Substitutions in a nanobody directed at small ubiquitin-related modifier 2-B

The target is small ubiquitin-related modifier 2-B: MADDKPKEGVKTENNDHINLKVAGQDGSVVQFKIKRHTPLNKLMKAYCERQGLSMRQIRFRFDGQPINETDTPAQLEMEDEDTIDVFQQQTGGSY

The starting binder is a nanobody (VHH), numbered sequentially along its chain: QVQLVESGGGLVQPGGSLRLSCAASGFPFDEDNMNWVRQPPGKGLEWVSGIDKDGDIATYADSVEGRFTIIRDNDKKMVYLQMTSLKTEDTAVYYCAKDARFGHSPKRIGKRLDSEGQGTQVTVSS

Predicted complex (target, then binder):
């Protein structure tokens, strides 16, 4: 998929997929390859499962803006190698 | 009844490339996420890459990010691992594995995989 190079007239997975980086506050970076029209909640769920985090306890932002569950990379005009930032949300753990 | 048959391994020099294949049968392939895991000599299982059942999203271990690509073909019931820029630390037996979960941590994938094949040996040596 990523190793395929488009030729004239060929519709490839490169138009359908981009690489996105998800950066945590601890300096960690996890990379996902995702179709441009896939809702980003799929990426957010996958990140939480990989990191052992709860989706309710973190927030995802792109260019400083919250990402809605139904947003897609295409809708947010994300480009290859763009970064999504993750922030901890401390709501239920306070005194 | 689940069958996963890996192939495509071999001996390559550092910087080389290989494409691993996994032929699946005996289960509804398009309903499971697929993974590659590996076992380096004398070490435990290490998760390498995973791809969701539809091929919409894939993720990679840090050690292989940018060098390996996981691909699935649900019509042919195949999973592939395209490996480039191979390093000596990539030497391992590679296994194709199915799992109901996606986004496994490396440790949890090794402990929670439903099935693995016999593996294919990749040796990276000068």
């Amino acid at each position: 998929m990523a190793d395929d190079k488009p030729k004239e007239g060929v519709k490839t997975e490169n138009n359908d997929h981009i690489n996105l980086k998800v950066a945590g506050q601890d300096g960690s970076v996890v990379q996902f390859k995702i179709k441009r029209h896939t809702p980003l909640n799929k990426l957010m769920k996958a990140y939480c499962e990989r990191q052992g985090l709860s989706m309710r306890q973190i927030r995802f932002r792109f260019d400083g803006q919250p990402i809605n569950e139904t947003d897609t990379p295409a809708q947010l005009e994300m480009e290859d190698e763009d970064t999504i930032d993750v922030f901890q949300q401390q709501t239920g753990g306070s005194y | 009844q689940v069958q996963l048959v890996e192939s495509g391994g071999g001996l390559v020099q550092p910087g080389g490339s290989l494409r691993l294949s996994c032929a699946a049968s005996g289960f509804p392939f398009d309903e499971d996420n697929m993974n590659w895991v590996r076992q380096p000599p004398g070490k435990g299982l290490e998760w390498v890459s995973g791809i969701d059942k539809d091929g919409d999203i894939a993720t990679y271990a840090d050690s292989v990010e940018g060098r390996f690509t996981i691909i699935r073909d649900n019509d042919k019931k195949m999973v592939y691992l395209q490996m480039t820029s191979l390093k000596t630390e990539d030497t391992a037996v590679y296994y194709c594995a199915k799992d109901a979960r996606f986004g496994h941590s490396p440790k949890r994938i090794g402990k929670r995989l439903d099935s693995e094949g016999q593996g294919t040996q990749v040796t990276v040596s000068s």

All structures and effects on binding described here are computational predictions, not measurements.

With R108K included, the binder is predicted to track the starting design closely. Binder Arg108 only grazes target Glu49, and the lysine that replaces it finds no lasting partner. The substitution keeps the positive charge and gives up a marginal contact, which probably explains why it matters so little. The starting design remains the incumbent.

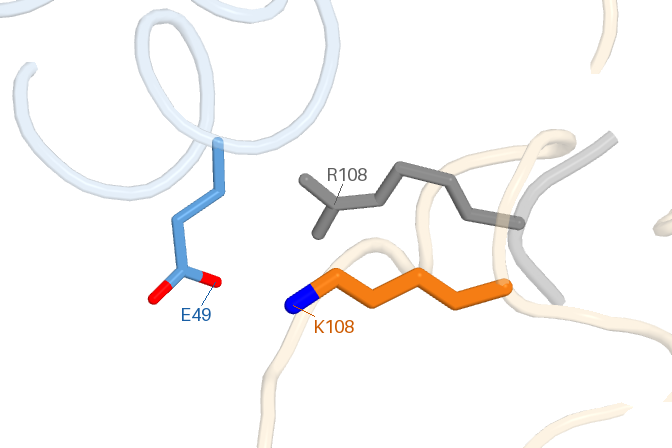
R108K near target Glu49, with the old side chain in gray, the new one in orange and the target residue in blue. Here and below, any dashes link polar atoms that lie close in one sampled model; a bond that most other predictions lack is treated as absent in the text.

For the mutant combining D56P and S105A, the predicted strength of binding shrinks. In the incumbent, binder Asp56 forms a backbone-to-backbone hydrogen bond with target Lys35, makes salt bridges to Lys35 and Lys42, and rests against Thr38 and Lys42. Binder Ser105 merely brushes target Arg50. The mutant cannot be placed reliably on the target, so its contacts are unknown. Proline lacks both a negative charge and a backbone amide hydrogen, making D56P the likelier cause, although the pair does not isolate it.

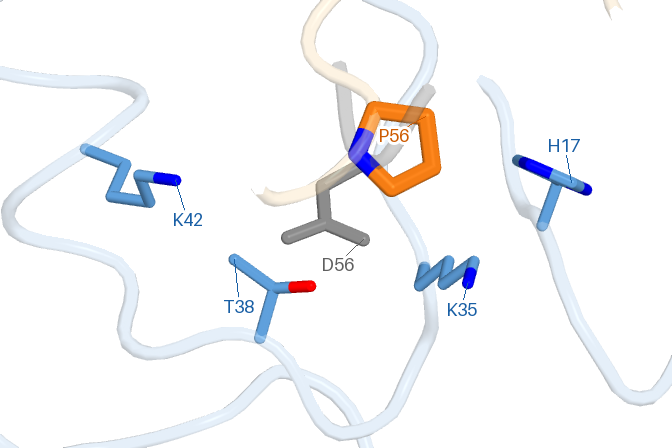
D56P with target His17, Lys35, Thr38 and Lys42.

Built from the same incumbent, the mutant with D56G and G103R is modelled as the weaker binder. Its position on the target is uncertain. Glycine at binder position 56 removes the carboxylate that pairs with the target lysines and loosens the backbone, while arginine adds bulk and charge where binder Gly103 had only skimmed target Glu49. Either could contribute, and neither is retained.

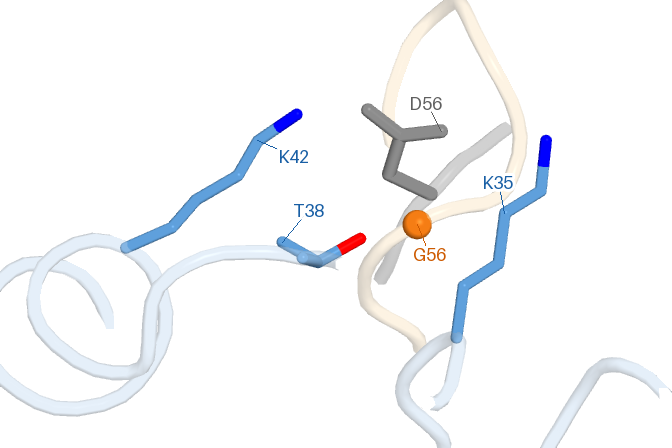
D56G with target Lys35, Thr38 and Lys42.

On evaluation, the I57L mutant is predicted to bind more strongly than the incumbent. Binder Ile57 sits against a patch formed by target Phe32 and Ile34, on a strand, and Lys42 and Leu43, on a helix. Leucine meets the same residues. It is similarly hydrophobic but branches farther from the backbone, which may fit this largely nonpolar surface better. Elsewhere, binder Tyr60 comes to lie against target Lys33, and binder Asp62 loses its salt bridge to target Arg50, so the contacts alone do not settle the reason. This mutant becomes the incumbent.

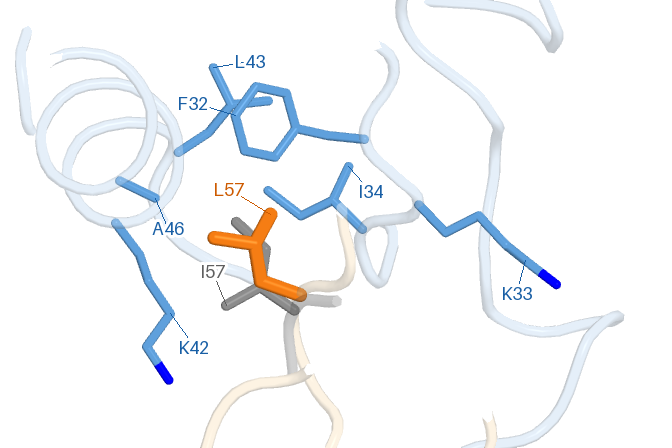
I57L among target Phe32, Lys33, Ile34, Lys42, Leu43 and Ala46.

The expectation for D54K is that it greatly weakens binding. Binder Asp54 forms a salt bridge with target Lys42, and no dependable complex emerges once its charge is reversed. A lysine here would face another lysine, presumably turning attraction into repulsion. Asp54 is kept.

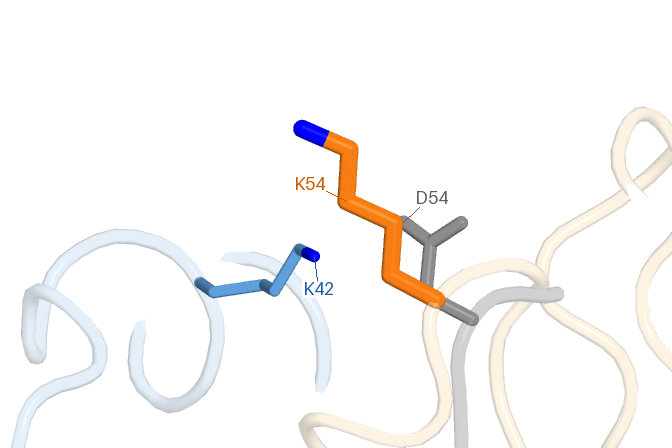
D54K beside target Lys42.

If the binder undergoes D52Q, its complex with the target is expected to form less readily. Binder Asp52 also lies against target Lys42 and pairs with its charge. Glutamine can form hydrogen bonds, but it is longer and neutral. The mutant's binding geometry is unresolved, though loss of the salt bridge is a reasonable explanation. The incumbent stands.

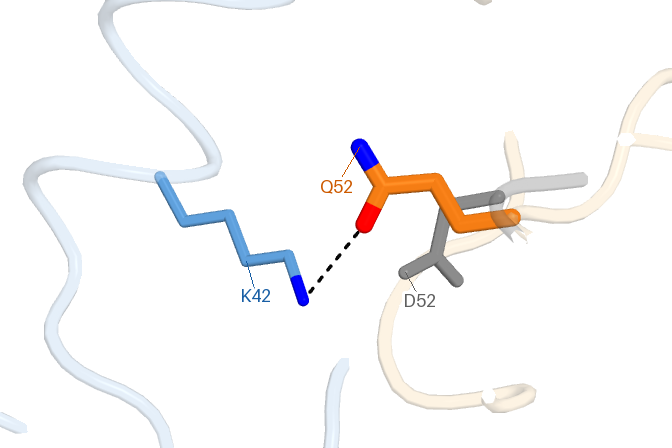
D52Q beside target Lys42.

As long as D52E and D56E are both included, the binder is predicted to underperform the incumbent by a wide margin. Binder Asp52 and Asp56 converge on target Lys42, with Asp56 also engaging Lys35 and Thr38, whereas the mutant has no well-defined placement. Glutamate preserves the charge but lengthens each side chain by a methylene group. This suggests that the position of the carboxylates matters as well as their charge, and the aspartates stay.

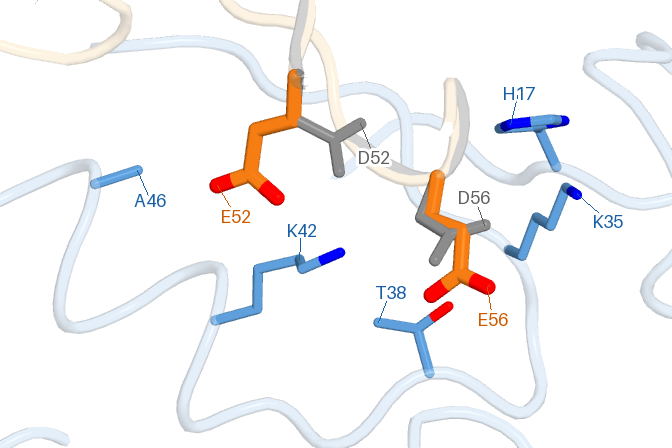
D52E and D56E, laid onto the earlier design's pose, with target His17, Lys35, Thr38, Lys42 and Ala46.

For the mutant carrying L57R and F102W, computed binding strength falls sharply. In the incumbent, binder Leu57 occupies the patch around target Phe32 and Leu43, and binder Phe102 leans on target Ala46. No trustworthy arrangement is found for the mutant. Arginine would bring a positive charge into nonpolar surroundings next to target Lys42, and tryptophan may be too large for its site. Their effects cannot be separated, and both are discarded.

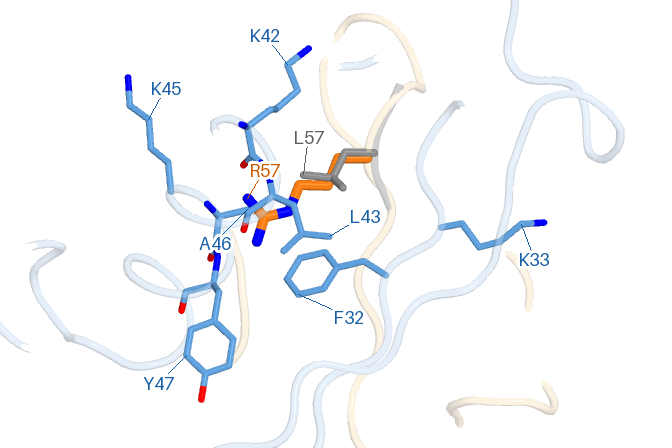
L57R, laid onto the earlier design's pose, with target Phe32, Lys33, Lys42, Leu43, Lys45, Ala46 and Tyr47.

The G55T mutant is derived from the incumbent and is predicted to be much the weaker binder. Binder Gly55, between Asp54 and Asp56, hydrogen bonds through its backbone to target His17. With threonine there, the complex cannot be modelled with confidence. Glycine allows backbone angles that a branched residue resists, so threonine may distort the acidic loop or simply crowd it. Gly55 is retained.

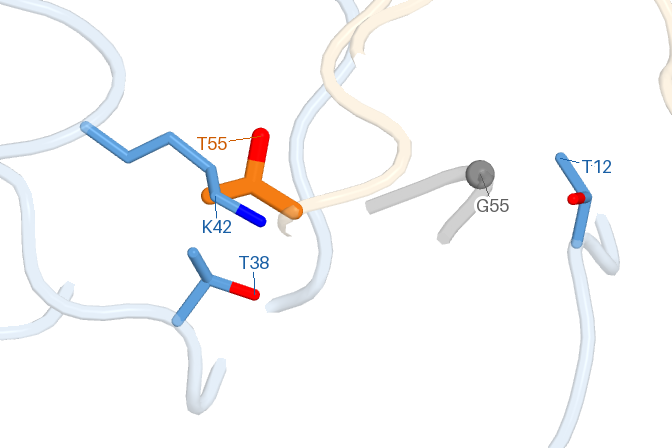
G55T, laid onto the earlier design's pose, with target Thr12, Thr38 and Lys42.

Evaluated together, D56S and L57D give a design computed to bind far more weakly than the incumbent. Where it would sit is unclear. Serine cannot reproduce the salt bridges from binder Asp56 to target Lys35 and Lys42, and aspartate at position 57 would put a charge against target Phe32, Ile34 and Leu43. Moving the acid one place along the binder thus probably harms both the charged and the hydrophobic contacts. The pair is not carried forward.

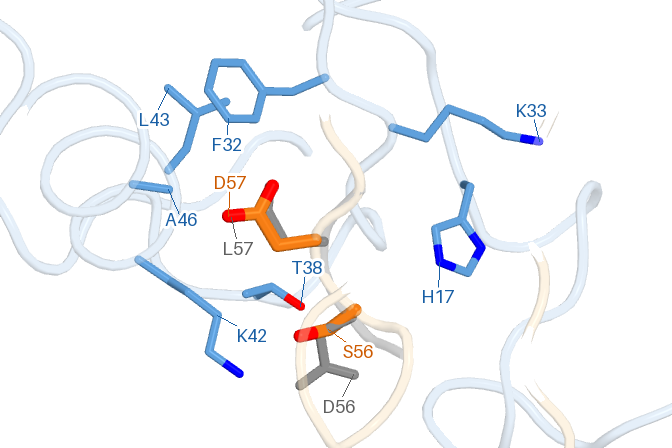
D56S and L57D, laid onto the earlier design's pose, with target His17, Phe32, Lys33, Thr38, Lys42, Leu43 and Ala46.

The prediction for P28T with R101K is that binding stays essentially unchanged. Neither proline nor threonine at binder position 28 holds a contact with the target, and lysine at position 101 only grazes target Glu49, as arginine does. Both sites appear peripheral, and the incumbent is left as it is.

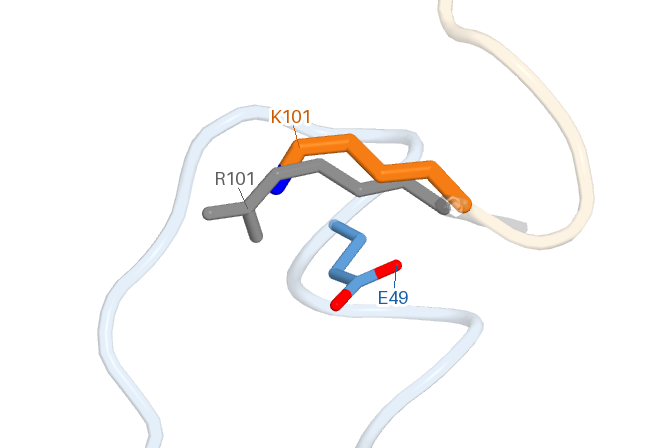
R101K near target Glu49.

If the binder takes D56E alone, its complex is predicted to form less readily. The mutant settles into no convincing orientation, so the fate of the links from binder Asp56 to target Lys35, Thr38 and Lys42 cannot be followed. The result does show that lengthening this one acid is enough to incur a cost, plausibly because aspartate has the appropriate reach for the target lysines. Asp56 remains.

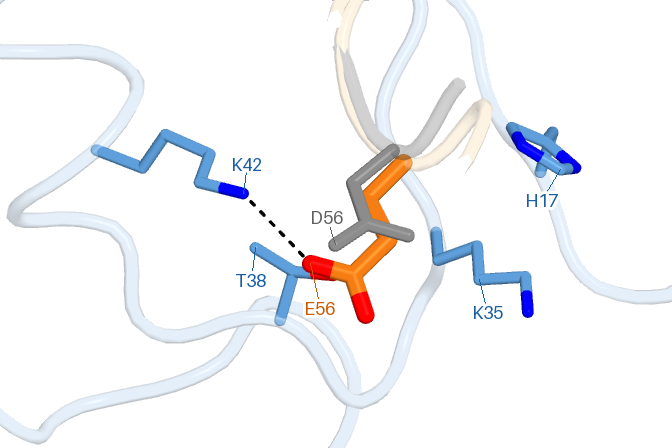
D56E with target His17, Lys35, Thr38 and Lys42.

With A58S and K107P both present, the binder is expected to outbind the incumbent by a large margin. Binder Ser58 keeps the backbone-to-backbone hydrogen bond that alanine makes with target Lys33, and position 107 has no persistent target contact as either lysine or proline. The gains appear elsewhere: binder Glu65 hydrogen bonds to target Gln31, and binder His104 settles against target Glu49. Proline may stiffen its loop in a useful shape, and removing a lysine may help near a basic surface, but neither substitution can be credited separately. Both pass into the new incumbent.

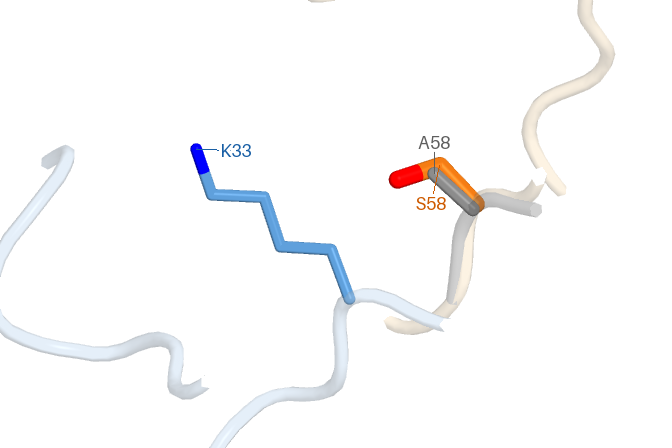
A58S beside target Lys33.

For the D56N mutant, modelled binding strength declines. Binder Asn56 preserves the backbone hydrogen bond to target Lys35 and still lies against Lys35 and Thr38, but the salt bridges to Lys35 and Lys42 disappear. The recently gained contacts of binder Glu65 and His104 also go. Since asparagine is nearly the same size as aspartate, this points to a need for the charge, just as D56E points to a need for the short side chain. The incumbent is unchanged.

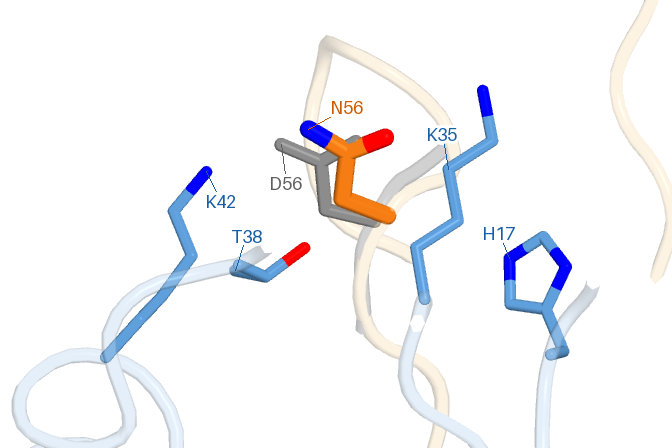
D56N with target His17, Lys35, Thr38 and Lys42.

The mutant with G55N and L57F, built from this incumbent, is predicted to be by far the weaker binder. Binder Asn55 only brushes target His17 and Lys35, without glycine's backbone hydrogen bond to His17. Binder Phe57 still meets target Phe32, Ile34 and Lys42, but touches Ala46 in place of Leu43. Farther along the binder, Thr59 and Tyr60 lose hydrogen bonds to target Arg50, and Tyr60 gains a backbone pairing with target Gln31. Binder Glu65 loses its hydrogen bond to Gln31 and approaches the like charge of target Glu81. The larger residues seem to shift this whole stretch, though the share of each is unknown. Neither is kept.

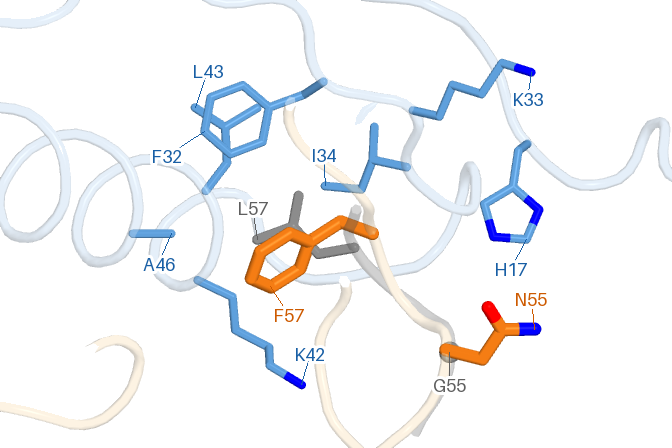
G55N and L57F with target His17, Phe32, Lys33, Ile34, Lys42, Leu43 and Ala46.

When D32Y and S105F are evaluated together, the mutant is predicted to bind more strongly than the incumbent. Binder position 32 has no stable target contact before or after. At position 105, a serine that scarcely reaches target Arg50 gives way to a phenylalanine resting on target Ala46, whose small side chain leaves room on the helix for a ring. Binder Pro106 gains contact with target Ala46 and Glu49, and the backbone of binder Gly66 hydrogen bonds to target Gln31. In exchange, binder Phe102 leaves Ala46, and binder Thr59 and Glu65 lose their hydrogen bonds to Arg50 and Gln31, respectively. Better coverage of the helix is a plausible explanation, but an indirect effect of Tyr32 is not excluded. This mutant becomes the incumbent.

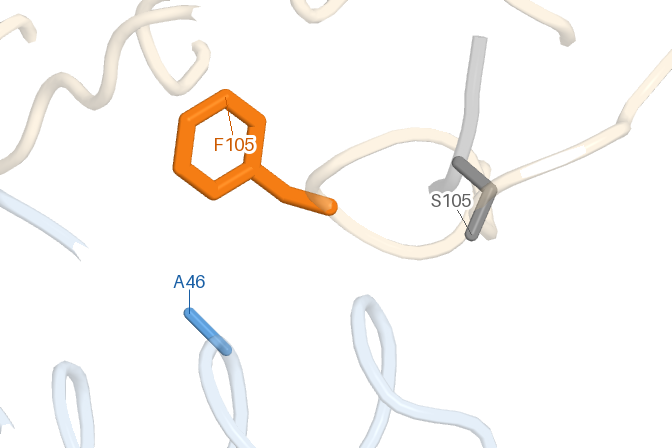
S105F beside target Ala46, with the old binder laid onto the new pose.

The expectation for P106H is that it weakens binding severely. Binder Pro106 nestles against target Ala46, Glu49 and Arg50, whereas histidine keeps no consistent hold on the target. Binder Thr59 and Asp62 recover a hydrogen bond and a salt bridge, respectively, to target Arg50, while binder Gly66 loses its bond to target Gln31. The recovered polar contacts apparently cannot make up for proline's compact fit and its restraint on the loop. Pro106 is retained.

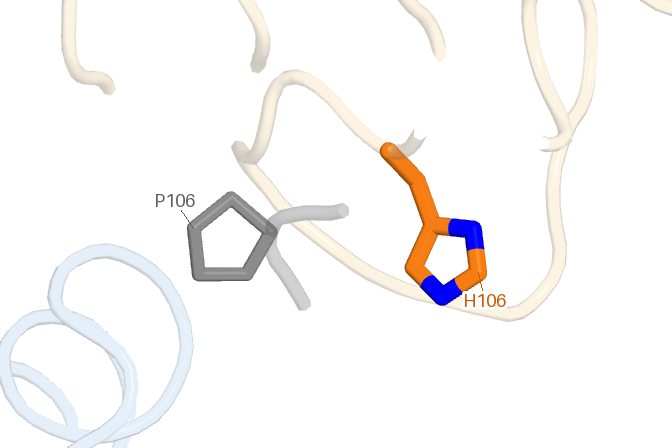
P106H, with the old binder laid onto the new pose and no target residue close enough to be drawn.

The best design overall carries D32Y, I57L, A58S, S105F and K107P. It is predicted to bind far more strongly than the starting nanobody, and its interface is modelled with confidence.

Its sequence is: QVQLVESGGGLVQPGGSLRLSCAASGFPFDEYNMNWVRQPPGKGLEWVSGIDKDGDLSTYADSVEGRFTIIRDNDKKMVYLQMTSLKTEDTAVYYCAKDARFGHFPPRIGKRLDSEGQGTQVTVSS

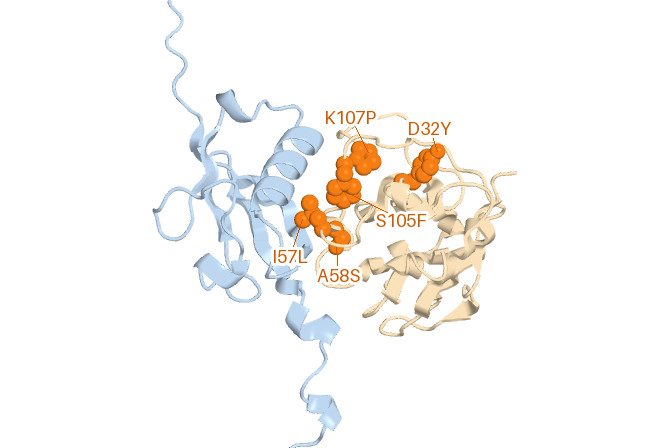
The final complex, with the target in pale blue, the binder in pale orange and the side chains that differ from the start as orange spheres.

Against this target, the predictions favor a loop of short acidic side chains. Binder Asp52, Asp54 and Asp56 all pair with target Lys42, and Asp56 also engages Lys35. Within this loop, glycine is preferred at position 55, where the backbone bonds to target His17. Next to it, a medium-sized aliphatic residue at position 57, leucine in preference to isoleucine, suits target Phe32, Ile34, Lys42 and Leu43. Binder Ser58, Thr59, Glu65 and Gly66 continue the interface along the target strand from Gln31 to Lys33, largely through hydrogen bonds involving backbone atoms.

On the target helix, the favored design presents ring-shaped side chains: binder His104 against Glu49, Phe105 against Ala46, Trp47 against Arg50, and Pro106 across all of these. Binder Pro107 and Ile109 add backbone hydrogen bonds to target Arg50, and binder Arg108 rests on target Gly52. In this group, a single substitution directly supports the need for Pro106, whereas Phe105 and Pro107 each arrive with a second change.

The predictions argue against neutralizing Asp52 or Asp56, reversing the charge of Asp54, lengthening Asp56, adding a side chain at position 55, and exchanging Pro106 for histidine. Charged or aromatic residues at position 57 also appear unfavorable, although that evidence comes only from paired substitutions.